Recognition of a GreA/GreB elongation factor by a helical minibinder

The target is a GreA/GreB family elongation factor from Desulfovibrionaceae, possibly a single domain of it: MNNAPAITITAQDAERLESLLDSLSPDAFPQLEVLERELERAIIVEPDKIPPTVVTMNSVVRFKLRPSGAVHRLKLVYPRHSAAEGETVSILAPVGSALLGLAEGDEITWPNASGGTLQLVVDHIEYQPERSGNFEL

The binder starts as this 81-residue sequence: DDDEDDDEEFLRLANKFLREFLRSLRLEGDTPEEIAEAFRRIYEESKNPEIIYFILQQFYDDENIYAIALKVRREFLREQQ

Structure prediction before any mutation:
């Protein structure tokens, strides 16, 4: 029973995410079944048409977790084997998959790694590659 | 590029250790000391602090787990300097 509006993602992100998820075994990250369903119904736009207030891959996002109120500022990234500079969150992690496609001010409830749920609110997108003209990330 | 194959192997190992970590929490316990020891075992087996960081990212919504994992990862990053 999913009444939430479809998320908006770039064509580039959709293609890369499809390739990534196709490379994983079906049971590798169970919470990603929800991400796959969201991607199937997502609105896909060209990178230069994505609203500047929407979380895309490689965006730096400030958000708040509920009920704790913990605030995080993280870059949403594809997984890599080498060290990343700064604070990041993988698209394969629950918080990362929950953030993709949300707009500033959006709130979401999403599966967590422990069998429960997490709730977060997007406060501000401090950097969006597409808004900055960076289409090669 | 060769990085794509390395990322696939990384994800296989990261998922393996994530499952081991979750099993450890269920079967051995979840005190701060037990969580820290589980992460130290994962580092010793993998020799890769990025595996710890991957697991940490699964638990940003669990203040205790993510804080302990971050601390342990920082310890091992200093060792590699």

The site combines nonpolar patches with polar loops. Binder helix 1 lies against target L24, A28, F29 and the P79 to H81 loop. Helix 3 meets the target's T88 to P94 stretch, and the binder loop after it reaches target L65, L74, V95 and N112. All structures and effects on binding here are computed, not measured, and reflect how a prediction model rates the interface. Substitutions are always in the binder, and each mutant is compared with the parent sequence, the best design up to that point.

The first mutant is D5L+L11A. Loop residue D5 has no stable partner, while L11 in helix 1 rests against target L24, P79 and L92. The modelled interface improves, and this becomes the parent sequence. A11 only grazes the target, the L5 backbone hydrogen-bonds to target R80, and binder D7 gains a salt bridge to target R16. A smaller residue at 11 may let the helix settle differently, though either substitution could be responsible.

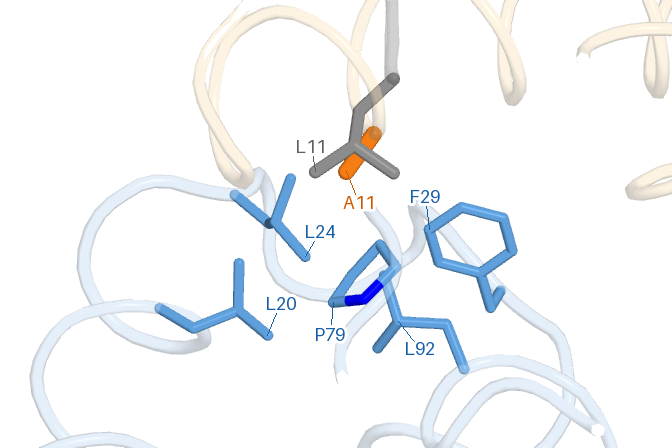
L11A beside target L24, F29 and L92, with the old side chain gray, the new one orange and target residues blue. Throughout, dashed lines are the polar contacts of just the one model drawn; the discussion ignores those that don't recur across predictions.

E8S shortens a helix 1 glutamate that lies against target L20 and S23. Computed binding is essentially unchanged, and the parent stays. Serine hydrogen-bonds to target S23, perhaps compensating for the lost packing.

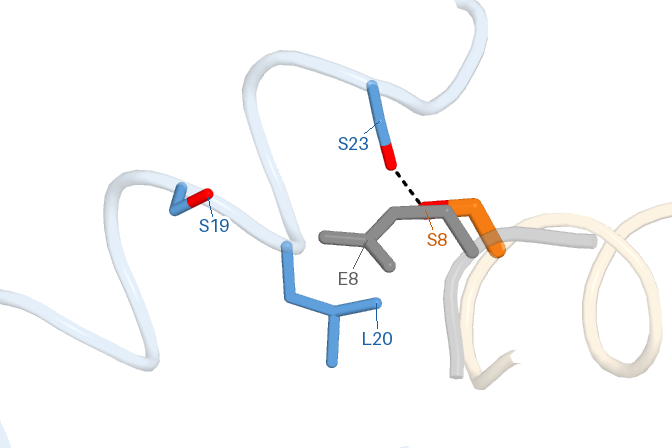
E8S with target S19, L20 and S23.

E4L+F10H+Y53F+R73L alters the salt-bridge partners of target R80 (E4) and E85 (R73), the F10 ring on target P79, and Y53, which hydrogen-bonds to the target backbone at A84, G86 and T88. The mutant scores far below the parent and cannot be placed reliably. Removing the charges and the tyrosine hydroxyl together may leave too little polar anchoring.

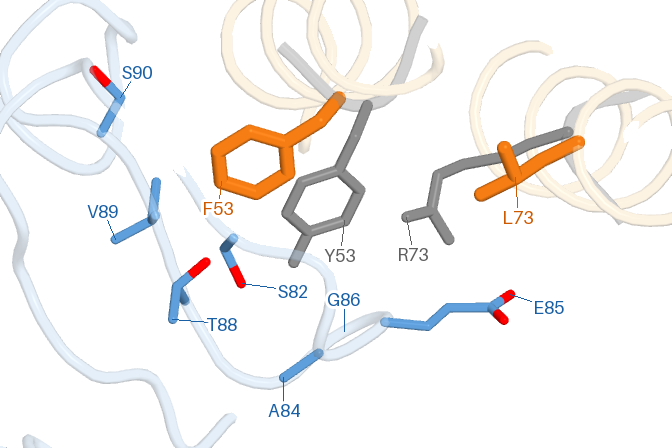
Y53F+R73L, overlaid on the parent's pose, near target A84, E85, G86 and T88.

L22A+Y53N+D62K+Y66K changes that same helix 3 tyrosine. L22 and D62 only brush target A113 and S114, and Y66 has no lasting contact. Computed binding goes down sharply, with no dependable binding geometry. Asparagine may be too short to replace Y53, although the added positive charges could also matter.

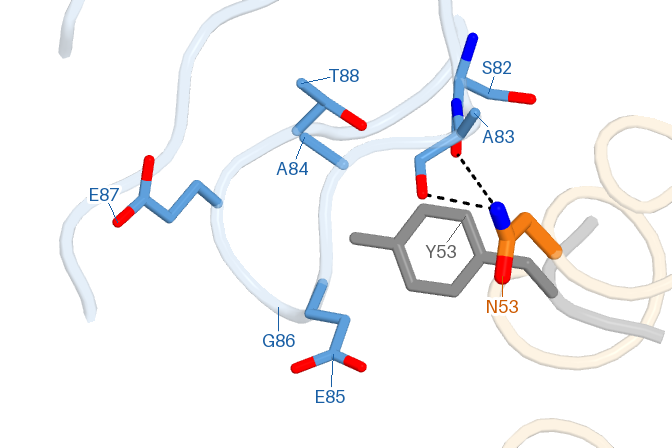
Y53N beside target S82 to T88.

R74Y replaces a helix 4 arginine that forms a salt bridge with target E85. The mutant scores level with the parent and is not kept. Tyrosine finds no stable partner, suggesting that this ion pair is dispensable.

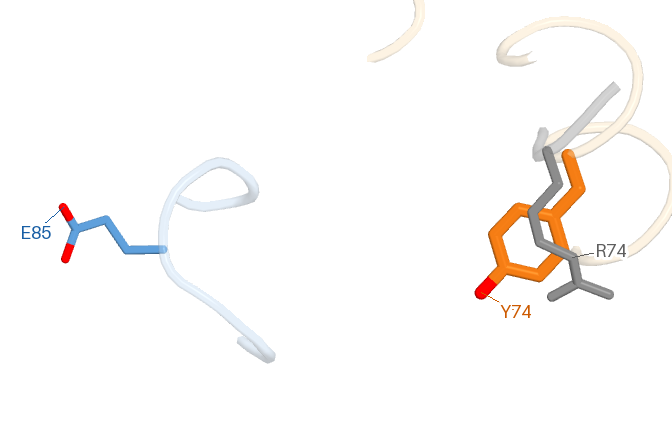
R74Y and target E85.

L18I+R19Y affects helix 1, where L18 touches target F29 and R19 holds target D27 through a salt bridge and a backbone hydrogen bond. The modelled interface deteriorates severely, and the binder's placement becomes uncertain. Tyrosine cannot supply the charge, and beta-branched isoleucine may fit the ring less well; their effects are not separated.

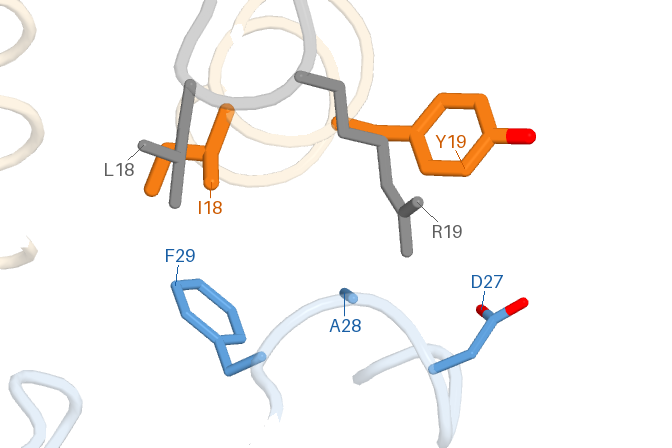
L18I+R19Y with target D27, A28 and F29.

Y60W enlarges a loop residue that rests on target L74. Computed binding goes down steeply. Yet tryptophan touches target L65, H72, L74 and V95 and hydrogen-bonds to that histidine, while binder Q58 loses contact with target P94. The bulky indole may gain its contacts by displacing the neighbouring helix.

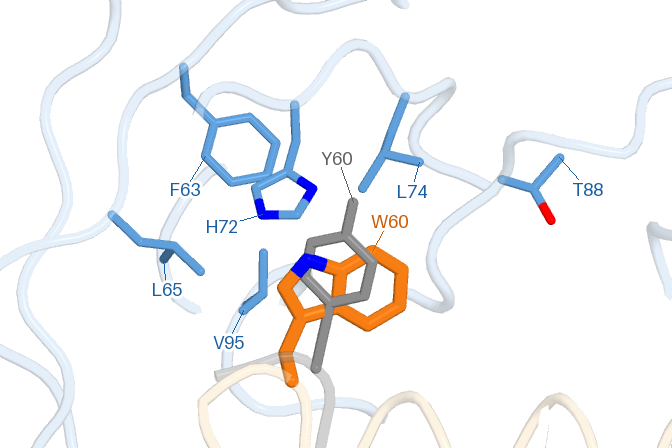
Y60W among target L65, H72, L74 and V95.

F10Y+Y60H changes the rings touching target P79 and L74, respectively. The pair scores below the parent. Y10 adds contacts with target R80 and S82, and H60 with target V89 and V95. However, binder E8 leaves target L20, and binder Q58 loses its hydrogen bond to the target L92 backbone. Histidine may be too polar for its surroundings, but it is not tested alone.

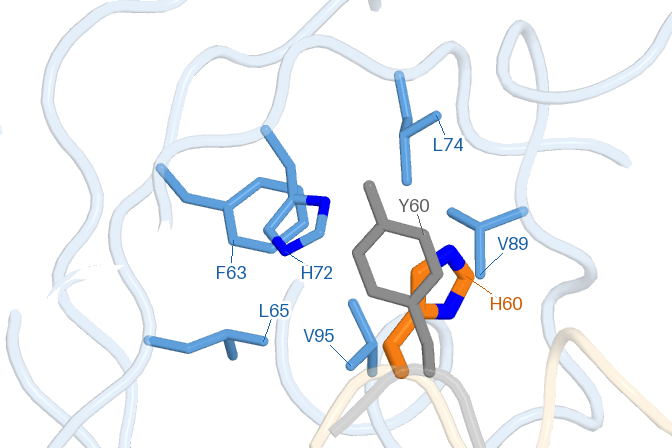
Y60H among target L74, V89 and V95.

Y53L+F54Y+Y60T+R73Q involves the backbone-binding Y53, F54 against target F29, S90 and L92, Y60 on target L74, and R73 paired with target E85. The modelled interface deteriorates. L53 retains only target S82, Y54 retains only target L92, T60 shifts to target V95, and the salt bridge disappears. These losses plausibly outweigh a hydrogen bond gained between binder Q57 and target T88.

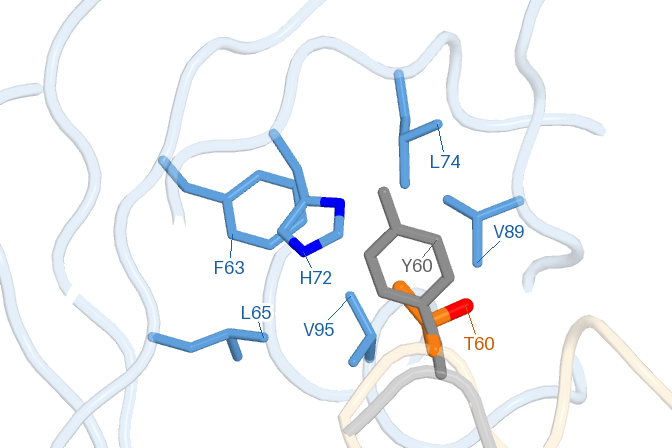
Y60T with target L74, V89 and V95.

In E4N+E50G+Q58Y+R73Y, E4 and R73 are the partners of target R80 and E85, and E50 skims target S82. Q58 in helix 3 touches target A93 and P94 and hydrogen-bonds to the target L92 backbone. Computed binding goes down. Y58 keeps those contacts and adds target N112 and A113, but both salt bridges vanish and binder F59 leaves target A113. Those losses, or a helix loosened by glycine, may be responsible.

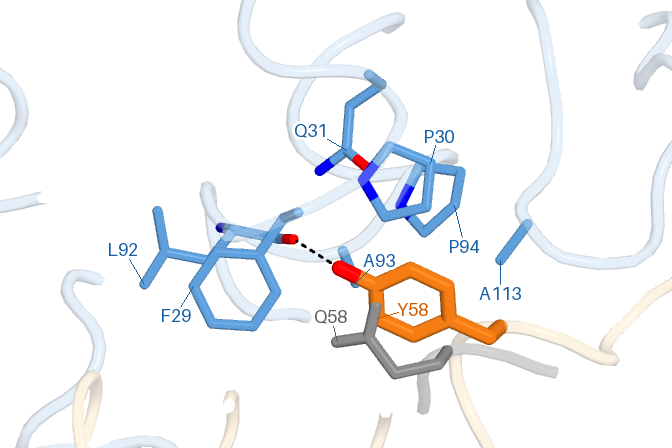
Q58Y near target L92, A93, P94 and A113.

E50D+F59Y makes conservative changes in helix 3, where E50 lightly touches target S82 and F59 sits against target A113. The modelled interface holds steady, and the parent is retained. D50 remains peripheral and Y59 keeps the alanine contact, so a hydroxyl on this ring seems tolerated.

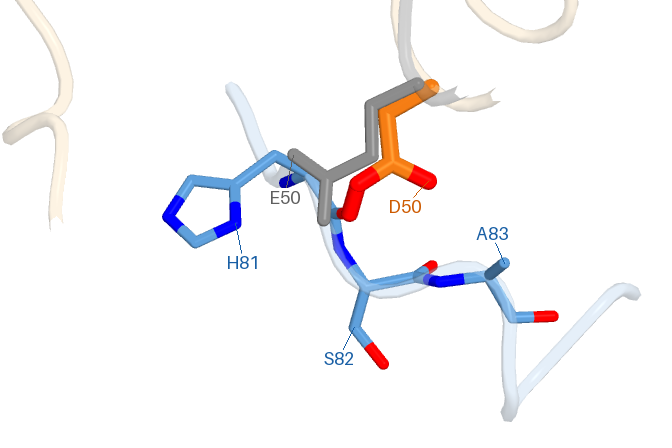
E50D beside target H81, S82 and A83.

N15P+E50M+Q57K+E63M replaces N15, against target A28 and F29, and Q57, which touches target V89 and hydrogen-bonds to the target S90 backbone. Both glutamates make only glancing contacts. The mutant scores far below the parent, and no convincing complex emerges. Proline is a likely cause because it disrupts helices, though the other substitutions may contribute.

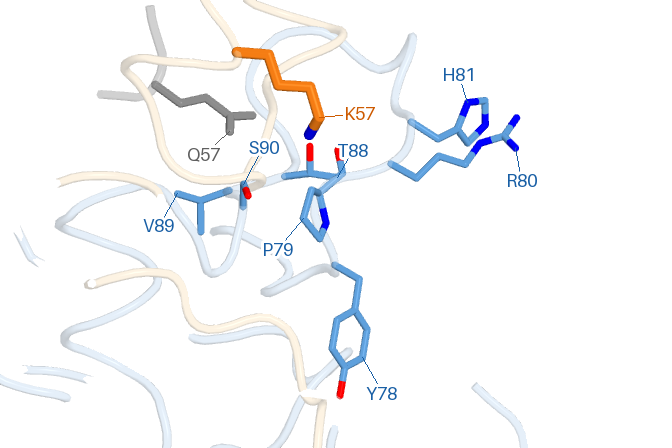
Q57K, overlaid on the parent's pose, near target T88, V89 and S90.

E8W+F10R+L22V+R73N changes the residues facing target L20 and S23 (E8), P79 (F10), A113 (L22, marginally) and E85 (R73). Computed binding goes down greatly, leaving the binder without a well-defined position. Extra bulk at 8 or a positive charge near target R80 could be the problem.

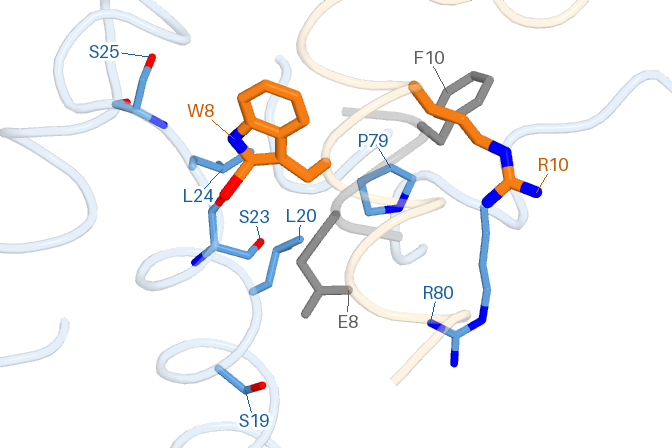
E8W+F10R with target L20, S23, P79 and R80.

E8M+Q57Y exchanges the glutamate on target L20 and S23 and the glutamine on target V89 and S90. The modelled interface deteriorates. M8 additionally reaches target S19, and Y57 lies against target L74, T88 and V89 without the backbone hydrogen bond. A large ring may fit poorly beside this strand, although methionine's share is unknown.

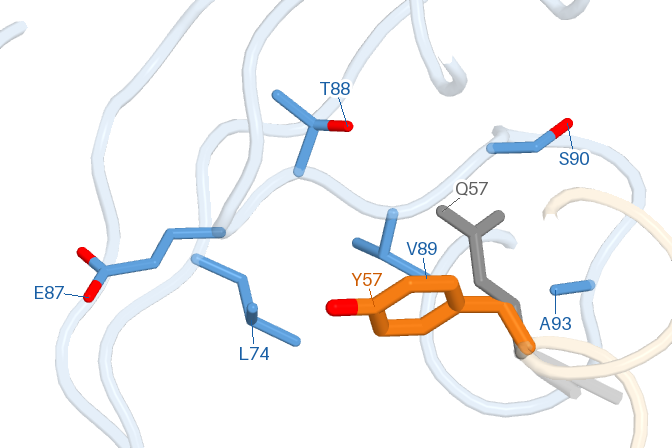
Q57Y beside target L74, T88, V89 and S90.

F59R replaces the phenylalanine resting on target A113. This single substitution scores far below the parent and yields no trustworthy placement. Since tyrosine is tolerated here, the position probably needs an uncharged ring, either for the contact or to support the binder's fold.

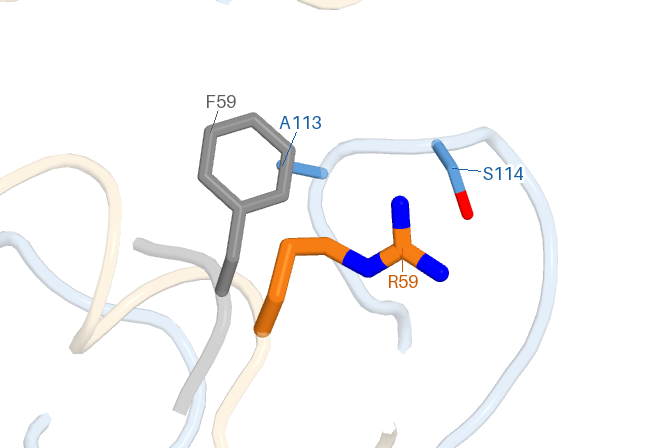
F59R with target A113 and S114.

Q58Y now appears alone, replacing the glutamine on target L92, A93 and P94. Computed binding goes up, and the mutant becomes the parent sequence. The ring spans target F29, A93, P94 and A113, with a hydrogen bond to target Q31, although binder Q57 lets go of target V89 and S90. Tyrosine appears to suit a nonpolar surface with a polar edge. The earlier decline therefore probably reflects its companion substitutions.

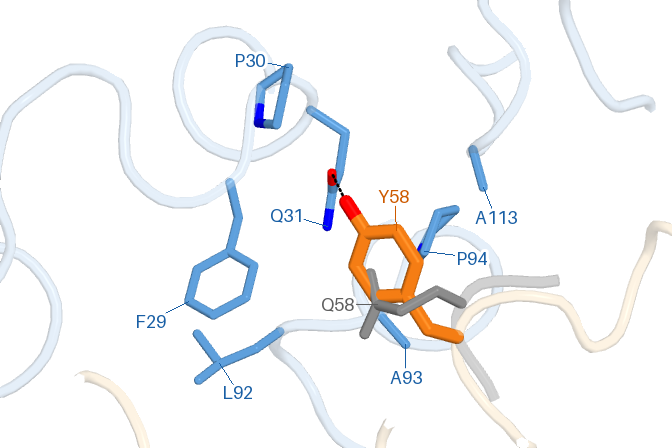
Q58Y among target F29, Q31, A93, P94 and A113.

Next comes D7E+Q57T+Y60L+R73Y. In the current parent, D7 touches target P79, Q57 hydrogen-bonds to the target T88 backbone, Y60 contacts target L65, H72, L74 and V95, and R73 has no stable partner. The modelled interface improves, and all four substitutions are carried forward. E7 forms a salt bridge with target R16, L60 fits against target F63, H72 and V95, T57 makes only light contact, and Y73 makes no steady one. The longer acid and the compact hydrophobe are plausible contributors, but neither is isolated.

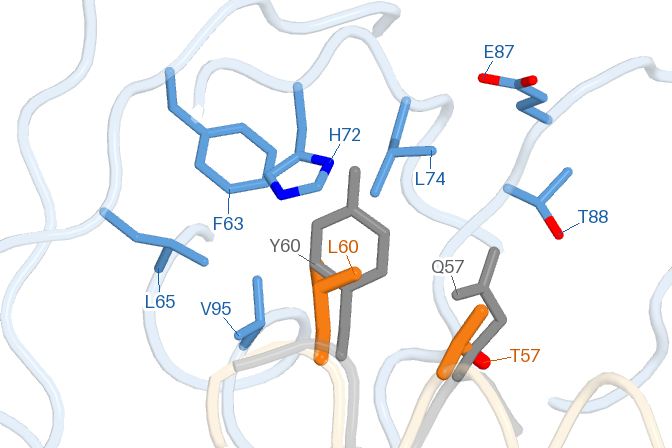
Y60L+Q57T with target F63, H72, T88 and V95.

D2P+A11V+N15L+S24A changes D2, which grazes target R80, A11, loosely facing target L20, L24, F29 and L92, N15 on target A28 and F29, and the noncontacting S24. Computed binding stays about the same, so the parent stands. V11 meets target P79 and L92, and L15 keeps target F29, whose ring gains binder R19 but loses binder F54. The packing seems merely redistributed.

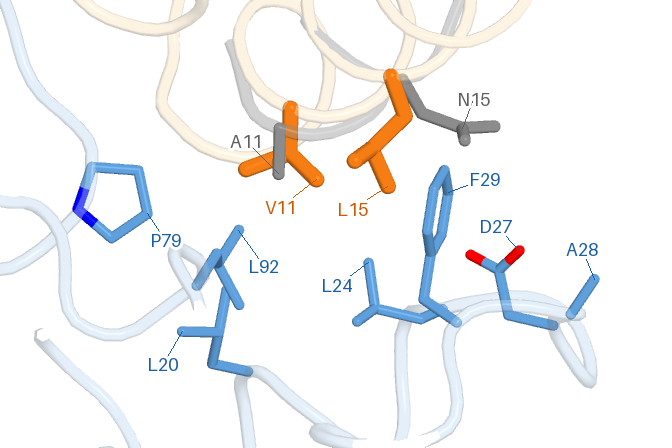
A11V+N15L near target A28, F29, P79 and L92.

E7N+Y53W+D61L+E63L replaces the salt-bridge partner of target R16 and the hydrogen-bond partners of target T88, N112 and S68, respectively. The mutant scores below the parent. W53 still bonds to target T88, N7 bonds to the target R80 backbone, and L61 touches target L65, V95, W110 and L118. The links to target R16, N112 and S68 are gone, however, and the added nonpolar contact apparently does not repay them.

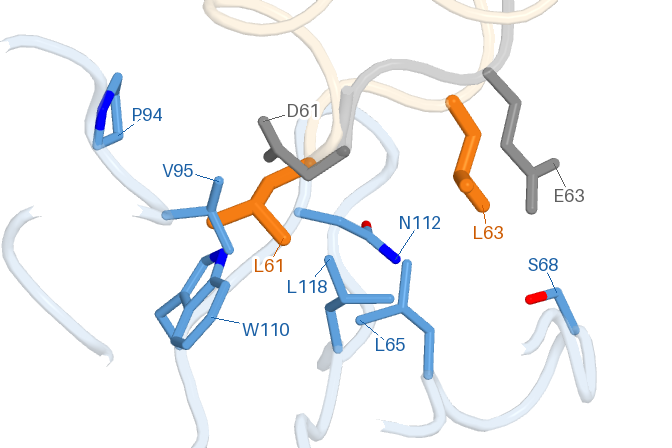
D61L+E63L with target L65, S68, W110, N112 and L118.

The best design overall carries D5L+D7E+L11A+Q57T+Q58Y+Y60L+R73Y, and its confidently predicted interface scores far above that of the start: DDDELDEEEFARLANKFLREFLRSLRLEGDTPEEIAEAFRRIYEESKNPEIIYFILTYFLDDENIYAIALKVYREFLREQQ

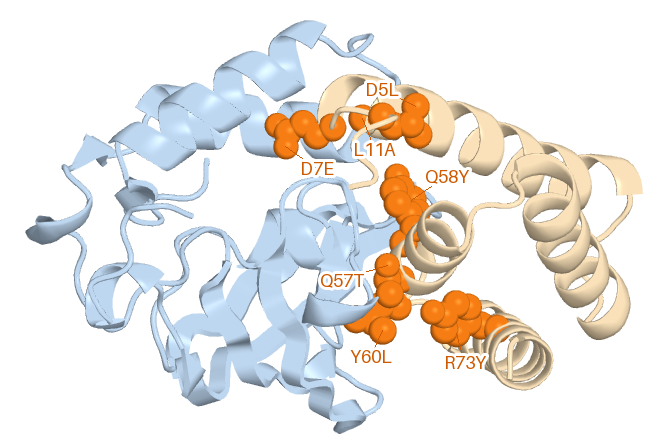
The final complex, with the target pale blue, the binder pale orange and side chains that differ from the start as orange spheres.

The predictions favor an aromatic centre on binder helix 3: F54 against target F29 and L92, Y58 reaching from target P94 to Q31, and phenylalanine or tyrosine at 59 on target A113. Single substitutions make 58 and 59 the clearest cases. Binder Y53 bonds to the target T88 backbone, and every mutant replacing it scores lower, though always alongside other changes. Combined substitutions also point to leucine at 60, facing target F63, H72 and V95, and to small residues at 11 and 57.

Around this centre, the predictions favor matched polar partners: binder E7 with target R16, binder R19 with target D27, and binder D61 and E63 with target N112 and S68. They disfavor arginine at 59 and tryptophan at 60 and, less certainly, proline within helix 1, a large ring at 57 and the removal of several polar anchors at once. A side chain that touches more of this target does not necessarily raise computed binding, particularly when its neighbours lose their own contacts.